Biochemist: The target is bacterial large ribosomal subunit protein uL24, and the binder is a nanobody, with residues numbered sequentially along each chain.

Target: MAKMRLRKNDLVYVVKGKDKGKTGKVLKVLPEGDRIIVERVNFRKEFVRADRSKQKQGGIMDREAPLRTSNVMLFCSDCGRPVRVRNKVLEDKSKIRICARCESLIEKQK

Starting design: QLQLVESGGGLVQPGGSLRLSCEASGSISRINAMAWYRQAPGKQRELVAWILSMDIIGYADSVKGRFTISRDNAKNTVYLQMNSLRPEDTAIYYCAARFFYPSGTEDHWGKGTPVTVSS

Here is the predicted structure of the unmutated complex.
């Protein structure tokens, strides 16, 4: 997964869709990299089978479903707002993400 | 017709405390966040603290541990408790209401309340 995209534990703000206006933590980035699961965002009802070997009681449960990264913006803790990020190329040619507004390091905000 | 009215500023000795208040009225239901900014003479306005919901708050490094932002939803008021004040905290303090749009963030500002920290 390239450093130029969203990562687990990033704080994101939903800018469109039924969950517009919500802020949450990225729980998972799906393998394609264009969809994410965000804590307490995009709930859908799922039927979950009982699993007696794991002592799980089944039923209908609310679960966070994937949403597209195009529906969110990264939330900068230092600016207190949704922001775009930029890549910054370090002297060793590695890339880090910075807030486009305040230039703080996104990786250090977690 | 959102209105923000700051109060609680004044003159205080170094090491003292002040509590700023920002009362919001009018079209408040769509506010996404509240923030405090400050601007010292000859300097750029800087973010001091912000509050989204009860569990999401942030502070500038220069004020962490000394300032506390809080909110009283019944009074539509946001507070900034400022402890251990220093001369470099001297500034006009502005309350801001923030609206998050896909096109960017829009801030609505209060008129400001002056704070002077001096002997």
């Amino acid at each position: 997964m390239a450093k130029m995209r969203l990562r687990k534990n990033d704080l994101v703000y939903v800018v469109k869709g039924k969950d517009k206006g919500k802020t949450g933590k990225v729980l998972k980035v799906l393998p394609e990299g264009d969809r994410i699961i965000v804590e307490r965002v995009n709930f859908r009802k799922e039927f979950v089978r009982a699993d007696r070997s794991k002592q799980k009681q089944g039923g209908i449960m609310d679960r966070e479903a994937p949403l597209r990264t195009s529906n969110v913006m990264l939330f900068c803790s230092d600016c207190g707002r949704p922001v775009r990020v930029r890549n910054k190329v370090l002297e060793d040619k590695s890339k880090i993400r910075i807030c486009a507004r305040c230039e703080s390091l996104i990786e250090k905000q977690k | 017709q959102l209105q923000l009215v700051e109060s609680g500023g004044g003159l205080v000795q170094p090491g003292g405390s002040l509590r700023l208040s920002c009362e919001a009225s009018g079209s408040i239901s769509r506010i996404n966040a509240m923030a405090w900014y400050r601007q010292a003479p000859g300097k750029q306005r800087e973010l001091v603290a912000w509050i989204l919901s009860m569990d999401i708050i942030g502070y500038a490094d220069s004020v962490k541990g000394r300032f506390t932002i809080s909110r009283d939803n019944a009074k539509n008021t946001v507070y900034l408790q400022m402890n251990s004040l220093r001369p470099e905290d001297t500034a006009i303090y502005y309350c801001a209401a923030r609206f998050f749009y896909p096109s960017g963030t829009e801030d609505h500002w209060g008129k400001g309340t002056p704070v002077t920290v001096s002997s």

How does the nanobody sit?

Structural biologist: Every structure and outcome here is computed, so stronger and weaker refer to predictions rather than measured affinities. The nanobody covers a patch of strands and loops around target Phe75 to Pro82. In CDR2, Trp50 and Leu52 meet target Phe75, while Ile56 reaches target Thr23. In CDR3, Phe100 lies against target Tyr13, Phe75, Arg81 and Pro82, and the nanobody's Arg98, Thr105 and Asp107 gather around that same arginine. Framework Tyr37 hydrogen-bonds to it as well, framework Leu47 touches target Cys79, and Asn32 in CDR1 hydrogen-bonds to target Tyr13. This is our working design until a variant improves on it.

Biochemist: What happens with Ile56Leu, Phe100Leu and Asp107Leu together?

Structural biologist: Ile56 touches target Thr23, Phe100 sits by the target's two aromatic rings, and Asp107 forms a salt bridge with target Arg81. The result is a large predicted loss, with no reliable placement of the nanobody. A ring and a charge disappear together, so this variant cannot apportion the blame.

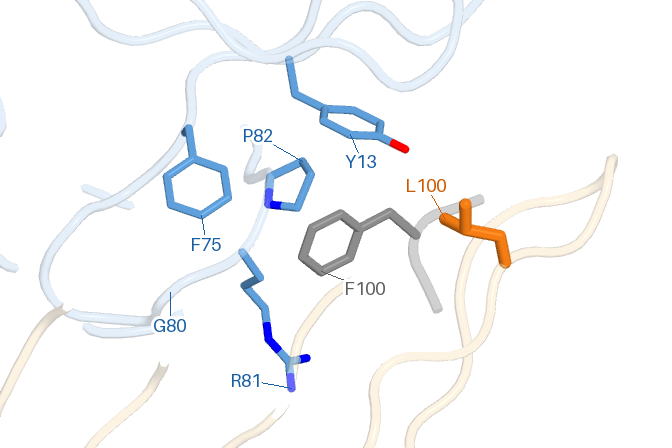
Phe100Leu overlaid on the earlier pose, with the old side chain gray, the new one orange, and target Tyr13, Phe75, Gly80, Arg81 and Pro82 blue. Each close-up shows one of several predicted models, with close polar atoms joined by dashes; some don't hold up in repeat predictions, and the text doesn't count them.

Biochemist: And Trp50Tyr, Arg98Leu and Phe100Lys?

Structural biologist: Trp50 rests against target Phe75, Ser77 and Gly80, Arg98 hydrogen-bonds to the target backbone at Cys79 and Gly80, and Phe100 covers the aromatic patch. The modelled interaction gets weaker. The pose is too uncertain to read, though lysine plausibly suits that largely nonpolar patch poorly.

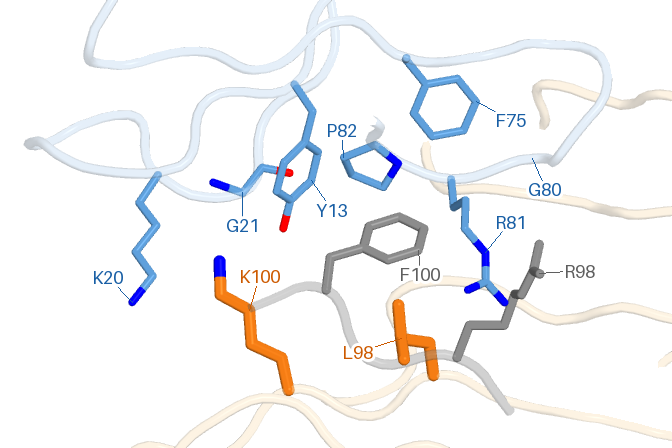
Arg98Leu and Phe100Lys overlaid on the earlier pose, near target Tyr13, Phe75 and Arg81.

Biochemist: What does Phe100Leu do alone?

Structural biologist: The original ring spans target Tyr13, Phe75, Arg81 and Pro82. With leucine, the nanobody is expected to be a far weaker binder, and its position is unresolved. Leucine is still hydrophobic, which suggests that the ring's broad, flat shape matters.

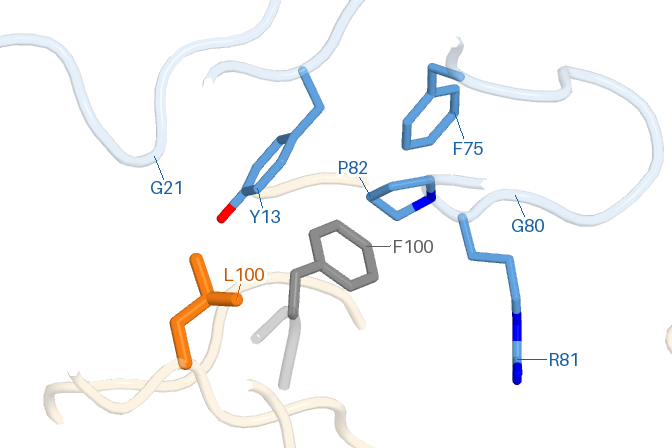
Phe100Leu on the earlier pose, beside target Tyr13, Phe75, Arg81 and Pro82.

Biochemist: How about Thr105Val in CDR3?

Structural biologist: Thr105 leans on target Arg81. The prediction is essentially unchanged, so threonine stays. The similarly shaped valine keeps that contact, while Arg81 loses both its salt bridge to binder Asp107 and its proximity to the like charge of binder Arg98. Those effects may offset each other.

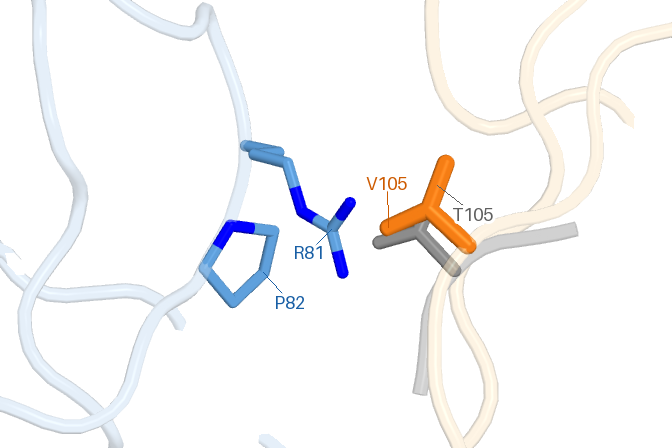
Thr105Val beside target Arg81 and Pro82.

Biochemist: What about Trp50Leu?

Structural biologist: Besides covering target Phe75, Ser77 and Gly80, Trp50 hydrogen-bonds to the Ser77 backbone. The modelled interaction becomes much weaker, and no dependable pose emerges. Leucine offers less surface and no side-chain hydrogen-bond donor, and either shortfall could contribute.

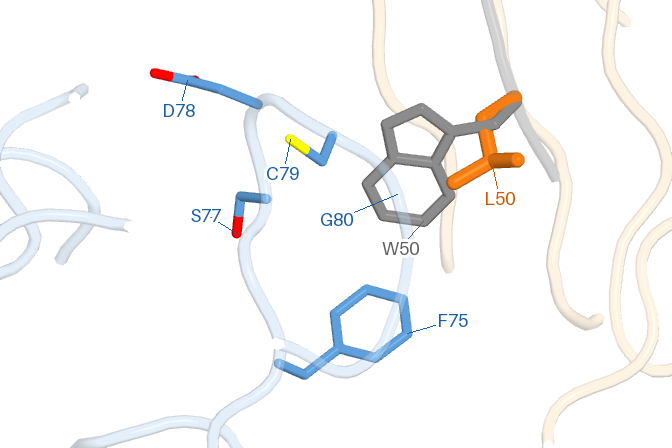
Trp50Leu on the earlier pose, with target Phe75 and Ser77 through Gly80.

Biochemist: And reversing a charge with Arg98Asp?

Structural biologist: Arg98 bonds to the backbone of target Cys79 and Gly80, but sits close to the positive charge of target Arg81. The predicted loss is large, leaving no trustworthy contacts to inspect. An opposite charge is evidently not enough. Aspartate may be too short, or poorly suited to nearby backbone carbonyls.

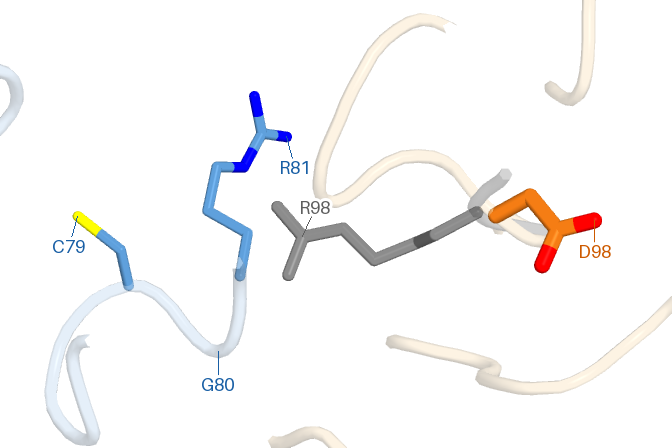
Arg98Asp on the earlier pose, facing target Cys79, Gly80 and Arg81.

Biochemist: What about Arg98Met?

Structural biologist: It removes the same backbone bonds and the same positive charge. This time there is a predicted gain, and the variant becomes the working design. Met98 lies against target Arg81, and binder Thr105 gains a hydrogen bond to that arginine. A long, neutral side chain probably fills the space while relieving the repulsion.

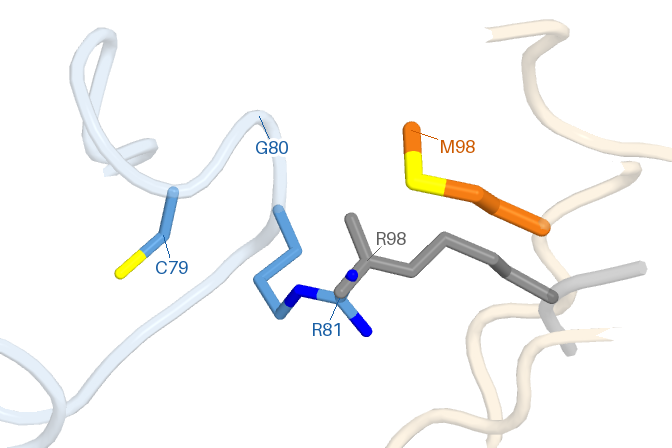
Arg98Met with target Cys79, Gly80 and Arg81.

Biochemist: From there, what do Asn32Ser, Ile56Pro and Asp107Ser do?

Structural biologist: Asn32 now only grazes target Tyr13, Ile56 touches target Leu11 and Thr23, and Asp107 pairs with target Arg81. The combination is expected to bind far more weakly and cannot be placed with confidence. Proline could distort CDR2 and serine cannot keep the salt bridge, but neither effect is isolated.

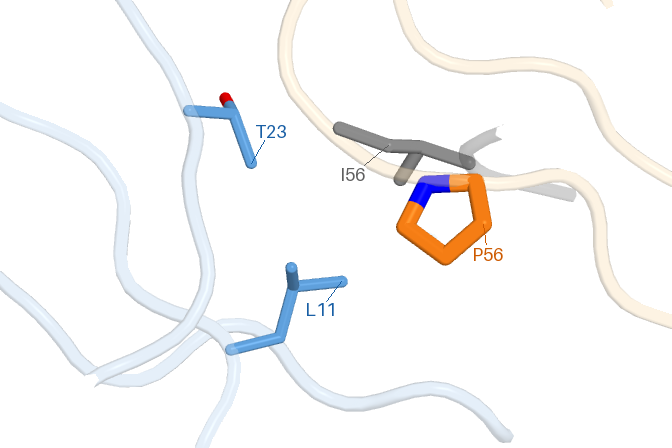
Ile56Pro on the earlier pose, near target Leu11 and Thr23.

Biochemist: How does Phe100Leu fare with Met98 present?

Structural biologist: Phe100 still contacts target Tyr13, Phe75, Arg81 and Pro82. Again the predicted loss is large and the pose uncertain. The ring appears necessary whether the binder has arginine or methionine at 98.

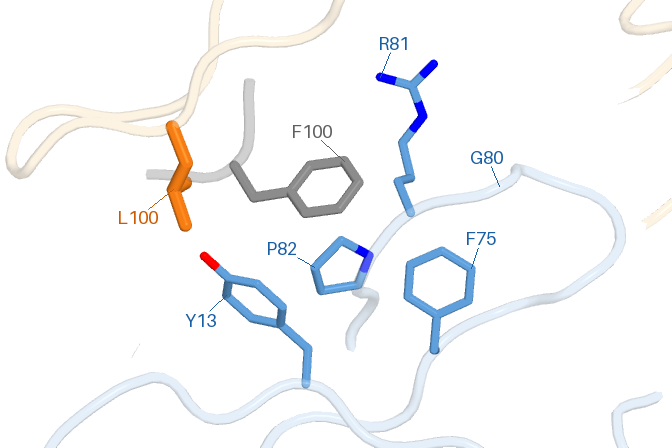
Phe100Leu overlaid on the earlier pose, among target Tyr13, Phe75, Arg81 and Pro82.

Biochemist: What about Trp50Thr, Ile56Trp and Asp107Trp?

Structural biologist: Trp50 holds the target surface around Ser77, Ile56 meets target Leu11 and Thr23, and Asp107 supplies the salt bridge. The modelled interaction weakens sharply. No arrangement is convincing, but tryptophans added elsewhere apparently cannot stand in for what is removed.

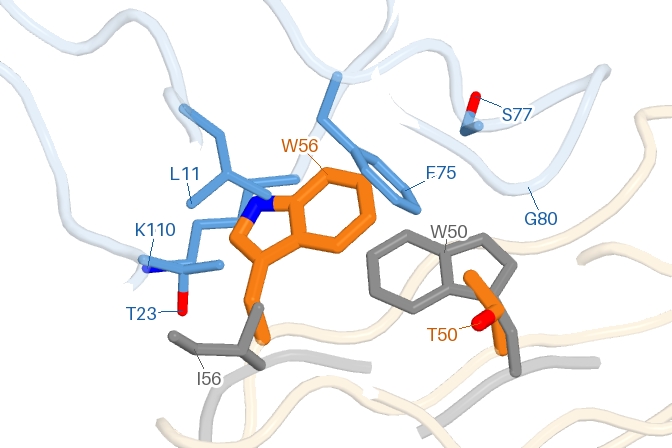
Ile56Trp and Trp50Thr with target Leu11, Thr23, Phe75 and Ser77.

Biochemist: And Leu52Trp in CDR2?

Structural biologist: Leu52 nestles against target Thr23 and Phe75. Tryptophan gives a predicted loss. It touches target Tyr13, Phe75, Arg81 and Pro82 and hydrogen-bonds to the Gly80 backbone, but it leaves Thr23, and binder Phe100 loses contact with Arg81. The bigger ring seems to compete for surface that Phe100 already uses.

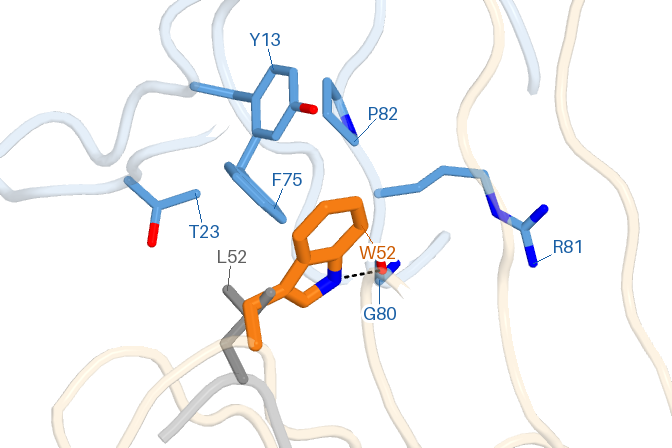
Leu52Trp among target Tyr13, Thr23, Phe75, Gly80, Arg81 and Pro82.

Biochemist: What does Met98Gly do?

Structural biologist: Met98 rests alongside target Arg81. Without that side chain, the nanobody is expected to be a much weaker binder, with no settled pose. Glycine may leave a gap and loosen the base of CDR3, so removing the original positive charge is probably only part of methionine's benefit.

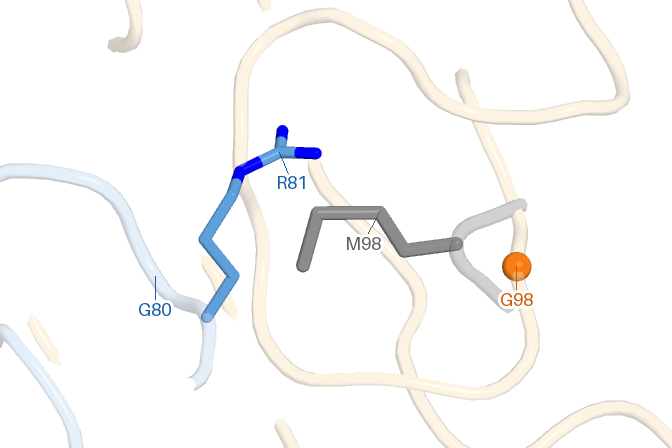
Met98Gly on the earlier pose, beside target Gly80 and Arg81.

Biochemist: How about Arg30Ser, Asn32Ser and Ile56Leu?

Structural biologist: In CDR1, Arg30 has no consistent partner and Asn32 just brushes target Tyr13, while Ile56 in CDR2 contacts target Leu11 and Thr23. The modelled interaction gets stronger, and all three replacements enter the working design. The serines engage the target no more than their predecessors, Leu56 keeps only Thr23, and binder Thr105 now also reaches target Pro82. These small shifts do not clearly explain the gain, and no single replacement can take the credit.

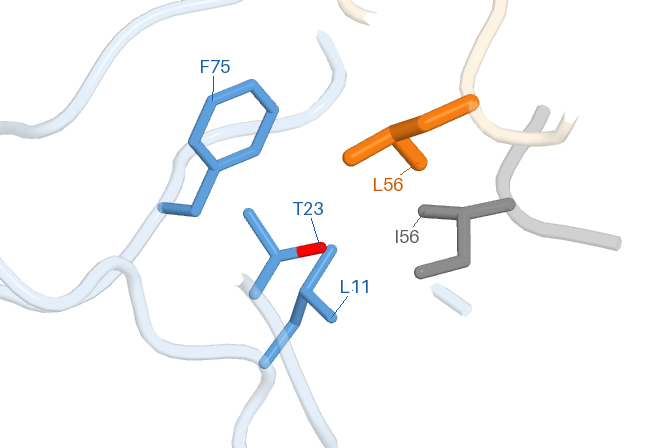
Ile56Leu with target Leu11, Thr23 and Phe75.

Biochemist: What happens with Leu52Phe, Leu56Asp and Thr105Ile?

Structural biologist: Both leucines touch target Thr23, and Leu52 also meets target Phe75. Thr105 contacts target Arg81 and Pro82, hydrogen-bonding to the arginine. A large predicted loss follows, and the new contacts cannot be established. Added bulk, a charge replacing a nonpolar contact and a missing hydroxyl are all possible causes.

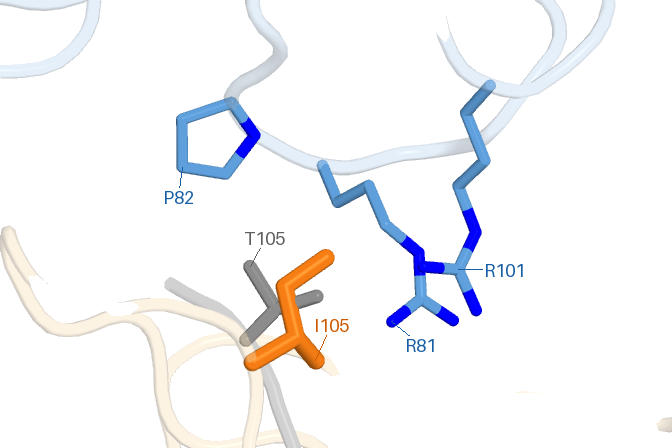
Thr105Ile on the earlier pose, near target Arg81, Pro82 and Arg101.

Biochemist: And Leu52Pro?

Structural biologist: Leu52 bridges target Thr23 and Phe75, and with proline the modelled interaction is far weaker. Pro52 retains only Phe75, and binder Trp50 loses its hydrogen bond to the target Ser77 backbone. Proline's constrained backbone may shift CDR2 enough to disturb that nearby tryptophan.

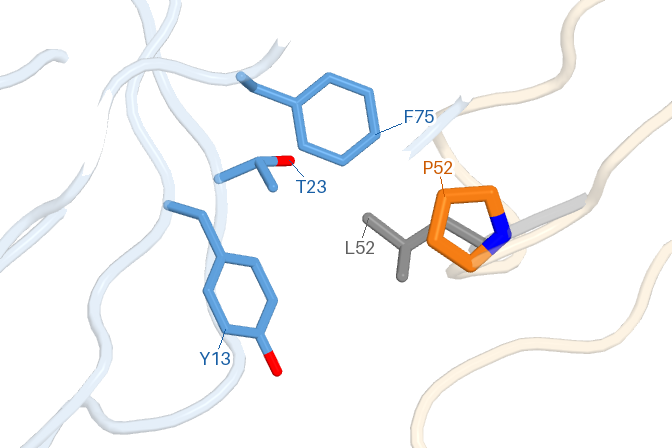
Leu52Pro beside target Tyr13, Thr23 and Phe75.

Biochemist: What about Met98Gly, Ser103Asp and Asp107Glu, all in CDR3?

Structural biologist: Met98 and Asp107 both engage target Arg81, whereas Ser103 makes no lasting contact. This variant is expected to bind much more weakly, and its orientation is unclear. Met98Gly alone is very costly in the earlier design, so it could account for this, though the other two may contribute.

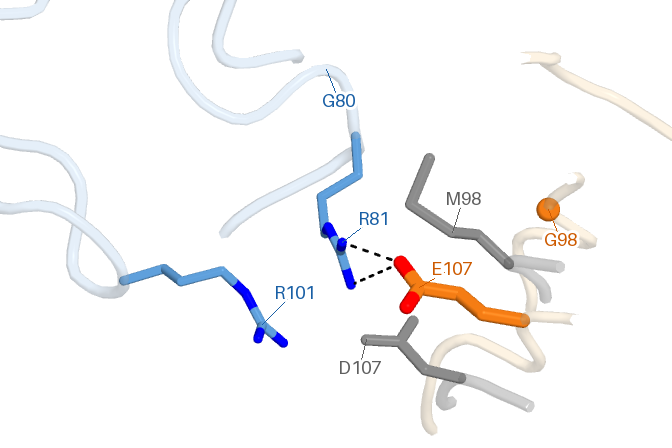
Asp107Glu and Met98Gly with target Gly80, Arg81 and Arg101.

Biochemist: What does Asp55Gly do?

Structural biologist: Asp55 sits in CDR2 without a regular partner on the target. Replacing it brings a predicted gain, so Gly55 joins the working design. Glycine has no regular partner either, and binder Thr105 gives up its contact with target Pro82. The contacts do not explain the improvement. Perhaps glycine lets the CDR2 turn adopt a more comfortable shape.

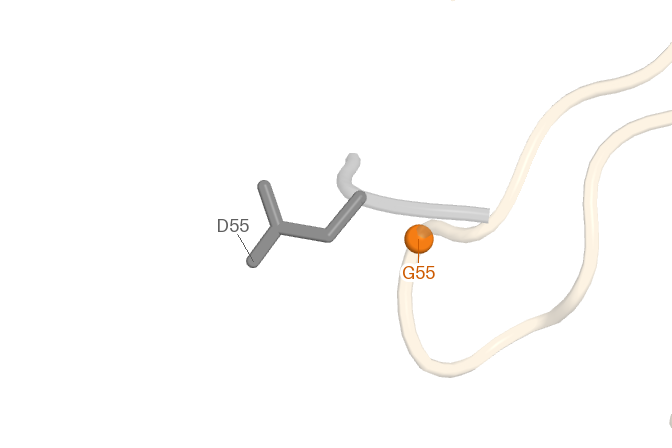
Asp55Gly with the old binder overlaid on the new pose and no target residue close enough to draw.

Biochemist: How do Trp50Ile, Phe100Trp and Asp107Glu fare?

Structural biologist: Trp50 covers target Phe75, Ser77 and Gly80, Phe100 now meets target Tyr13, Arg81 and Pro82, and Asp107 pairs with that arginine. The predicted loss is large, without a credible pose. Every variant lacking Trp50 has fared poorly, making its removal a likely cause, but the effect of tryptophan at 100 cannot be separated out.

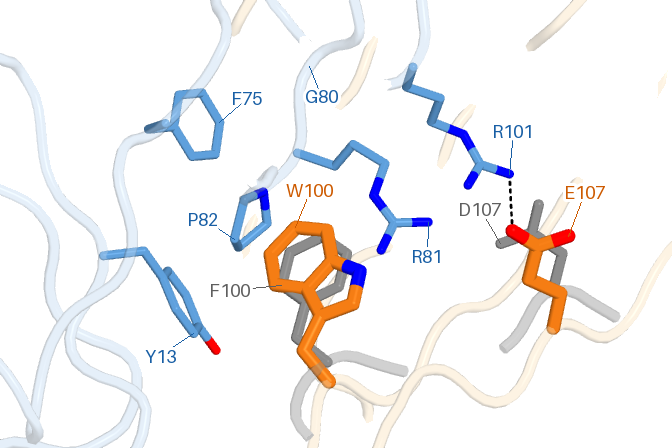
Phe100Trp and Asp107Glu with target Tyr13, Phe75, Arg81, Pro82 and Arg101.

Biochemist: And Asp107Glu by itself?

Structural biologist: Asp107 forms the salt bridge to target Arg81. Predicted binding stays about level, so the working design keeps aspartate. The longer glutamate pairs with both target Arg81 and Arg101, but binder Thr105 loses its hydrogen bond to Arg81. One polar interaction seems to be traded for another.

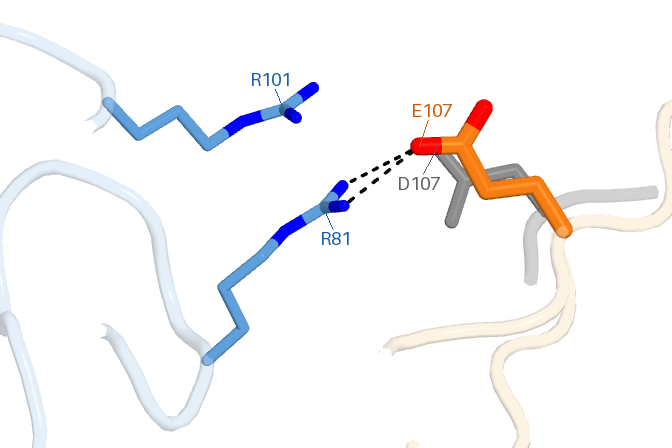
Asp107Glu with target Arg81 and Arg101.

Biochemist: Which design comes out best overall?

Structural biologist: The one carrying Arg30Ser, Asn32Ser, Asp55Gly, Ile56Leu and Arg98Met. It is expected to be a far stronger binder than the starting design. Its interface is confidently modelled and includes binder Pro102 resting against target Val15 and Lys16.

Final design: QLQLVESGGGLVQPGGSLRLSCEASGSISSISAMAWYRQAPGKQRELVAWILSMGLIGYADSVKGRFTISRDNAKNTVYLQMNSLRPEDTAIYYCAAMFFYPSGTEDHWGKGTPVTVSS

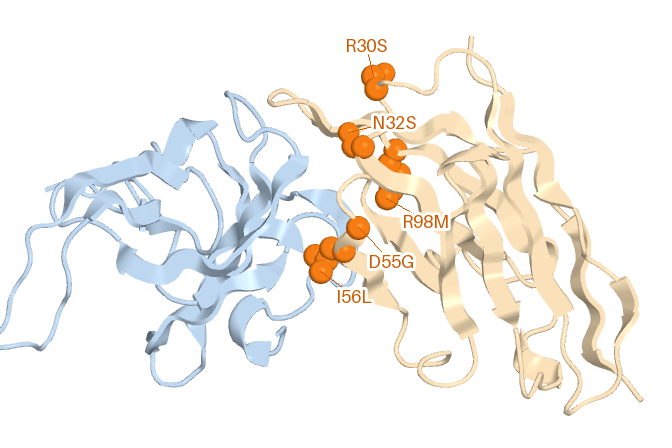
The whole final complex, with the target pale blue, the binder pale orange and side chains that differ from the start as orange spheres.

Biochemist: So what does this target want from a binder?

Structural biologist: The predictions favor two aromatic anchors. One is tryptophan at binder position 50, covering target Phe75 and bonding to the Ser77 backbone. The other is phenylalanine at 100, against target Tyr13, Arg81 and Pro82. Leucine suits position 52 better than tryptophan or proline, and a branched nonpolar residue at 56 fits against target Thr23. Glycine is favored at 55 for reasons the contacts leave open, while the serines at 30 and 32 are supported only together with Leu56.

Around target Arg81, the predictions favor methionine at binder position 98, probably for its length and neutrality, although its direct contact is not evident in the final model. Either aspartate or glutamate serves at 107, and position 105 accepts threonine or, in the starting design, valine. Framework Tyr37 and Leu47 keep their contacts, but no variant tests them.

The things to avoid are shrinking either anchor to leucine, crowding Phe100 with a bulky neighbor, putting proline at 52, and placing glycine, aspartate or the original arginine at 98.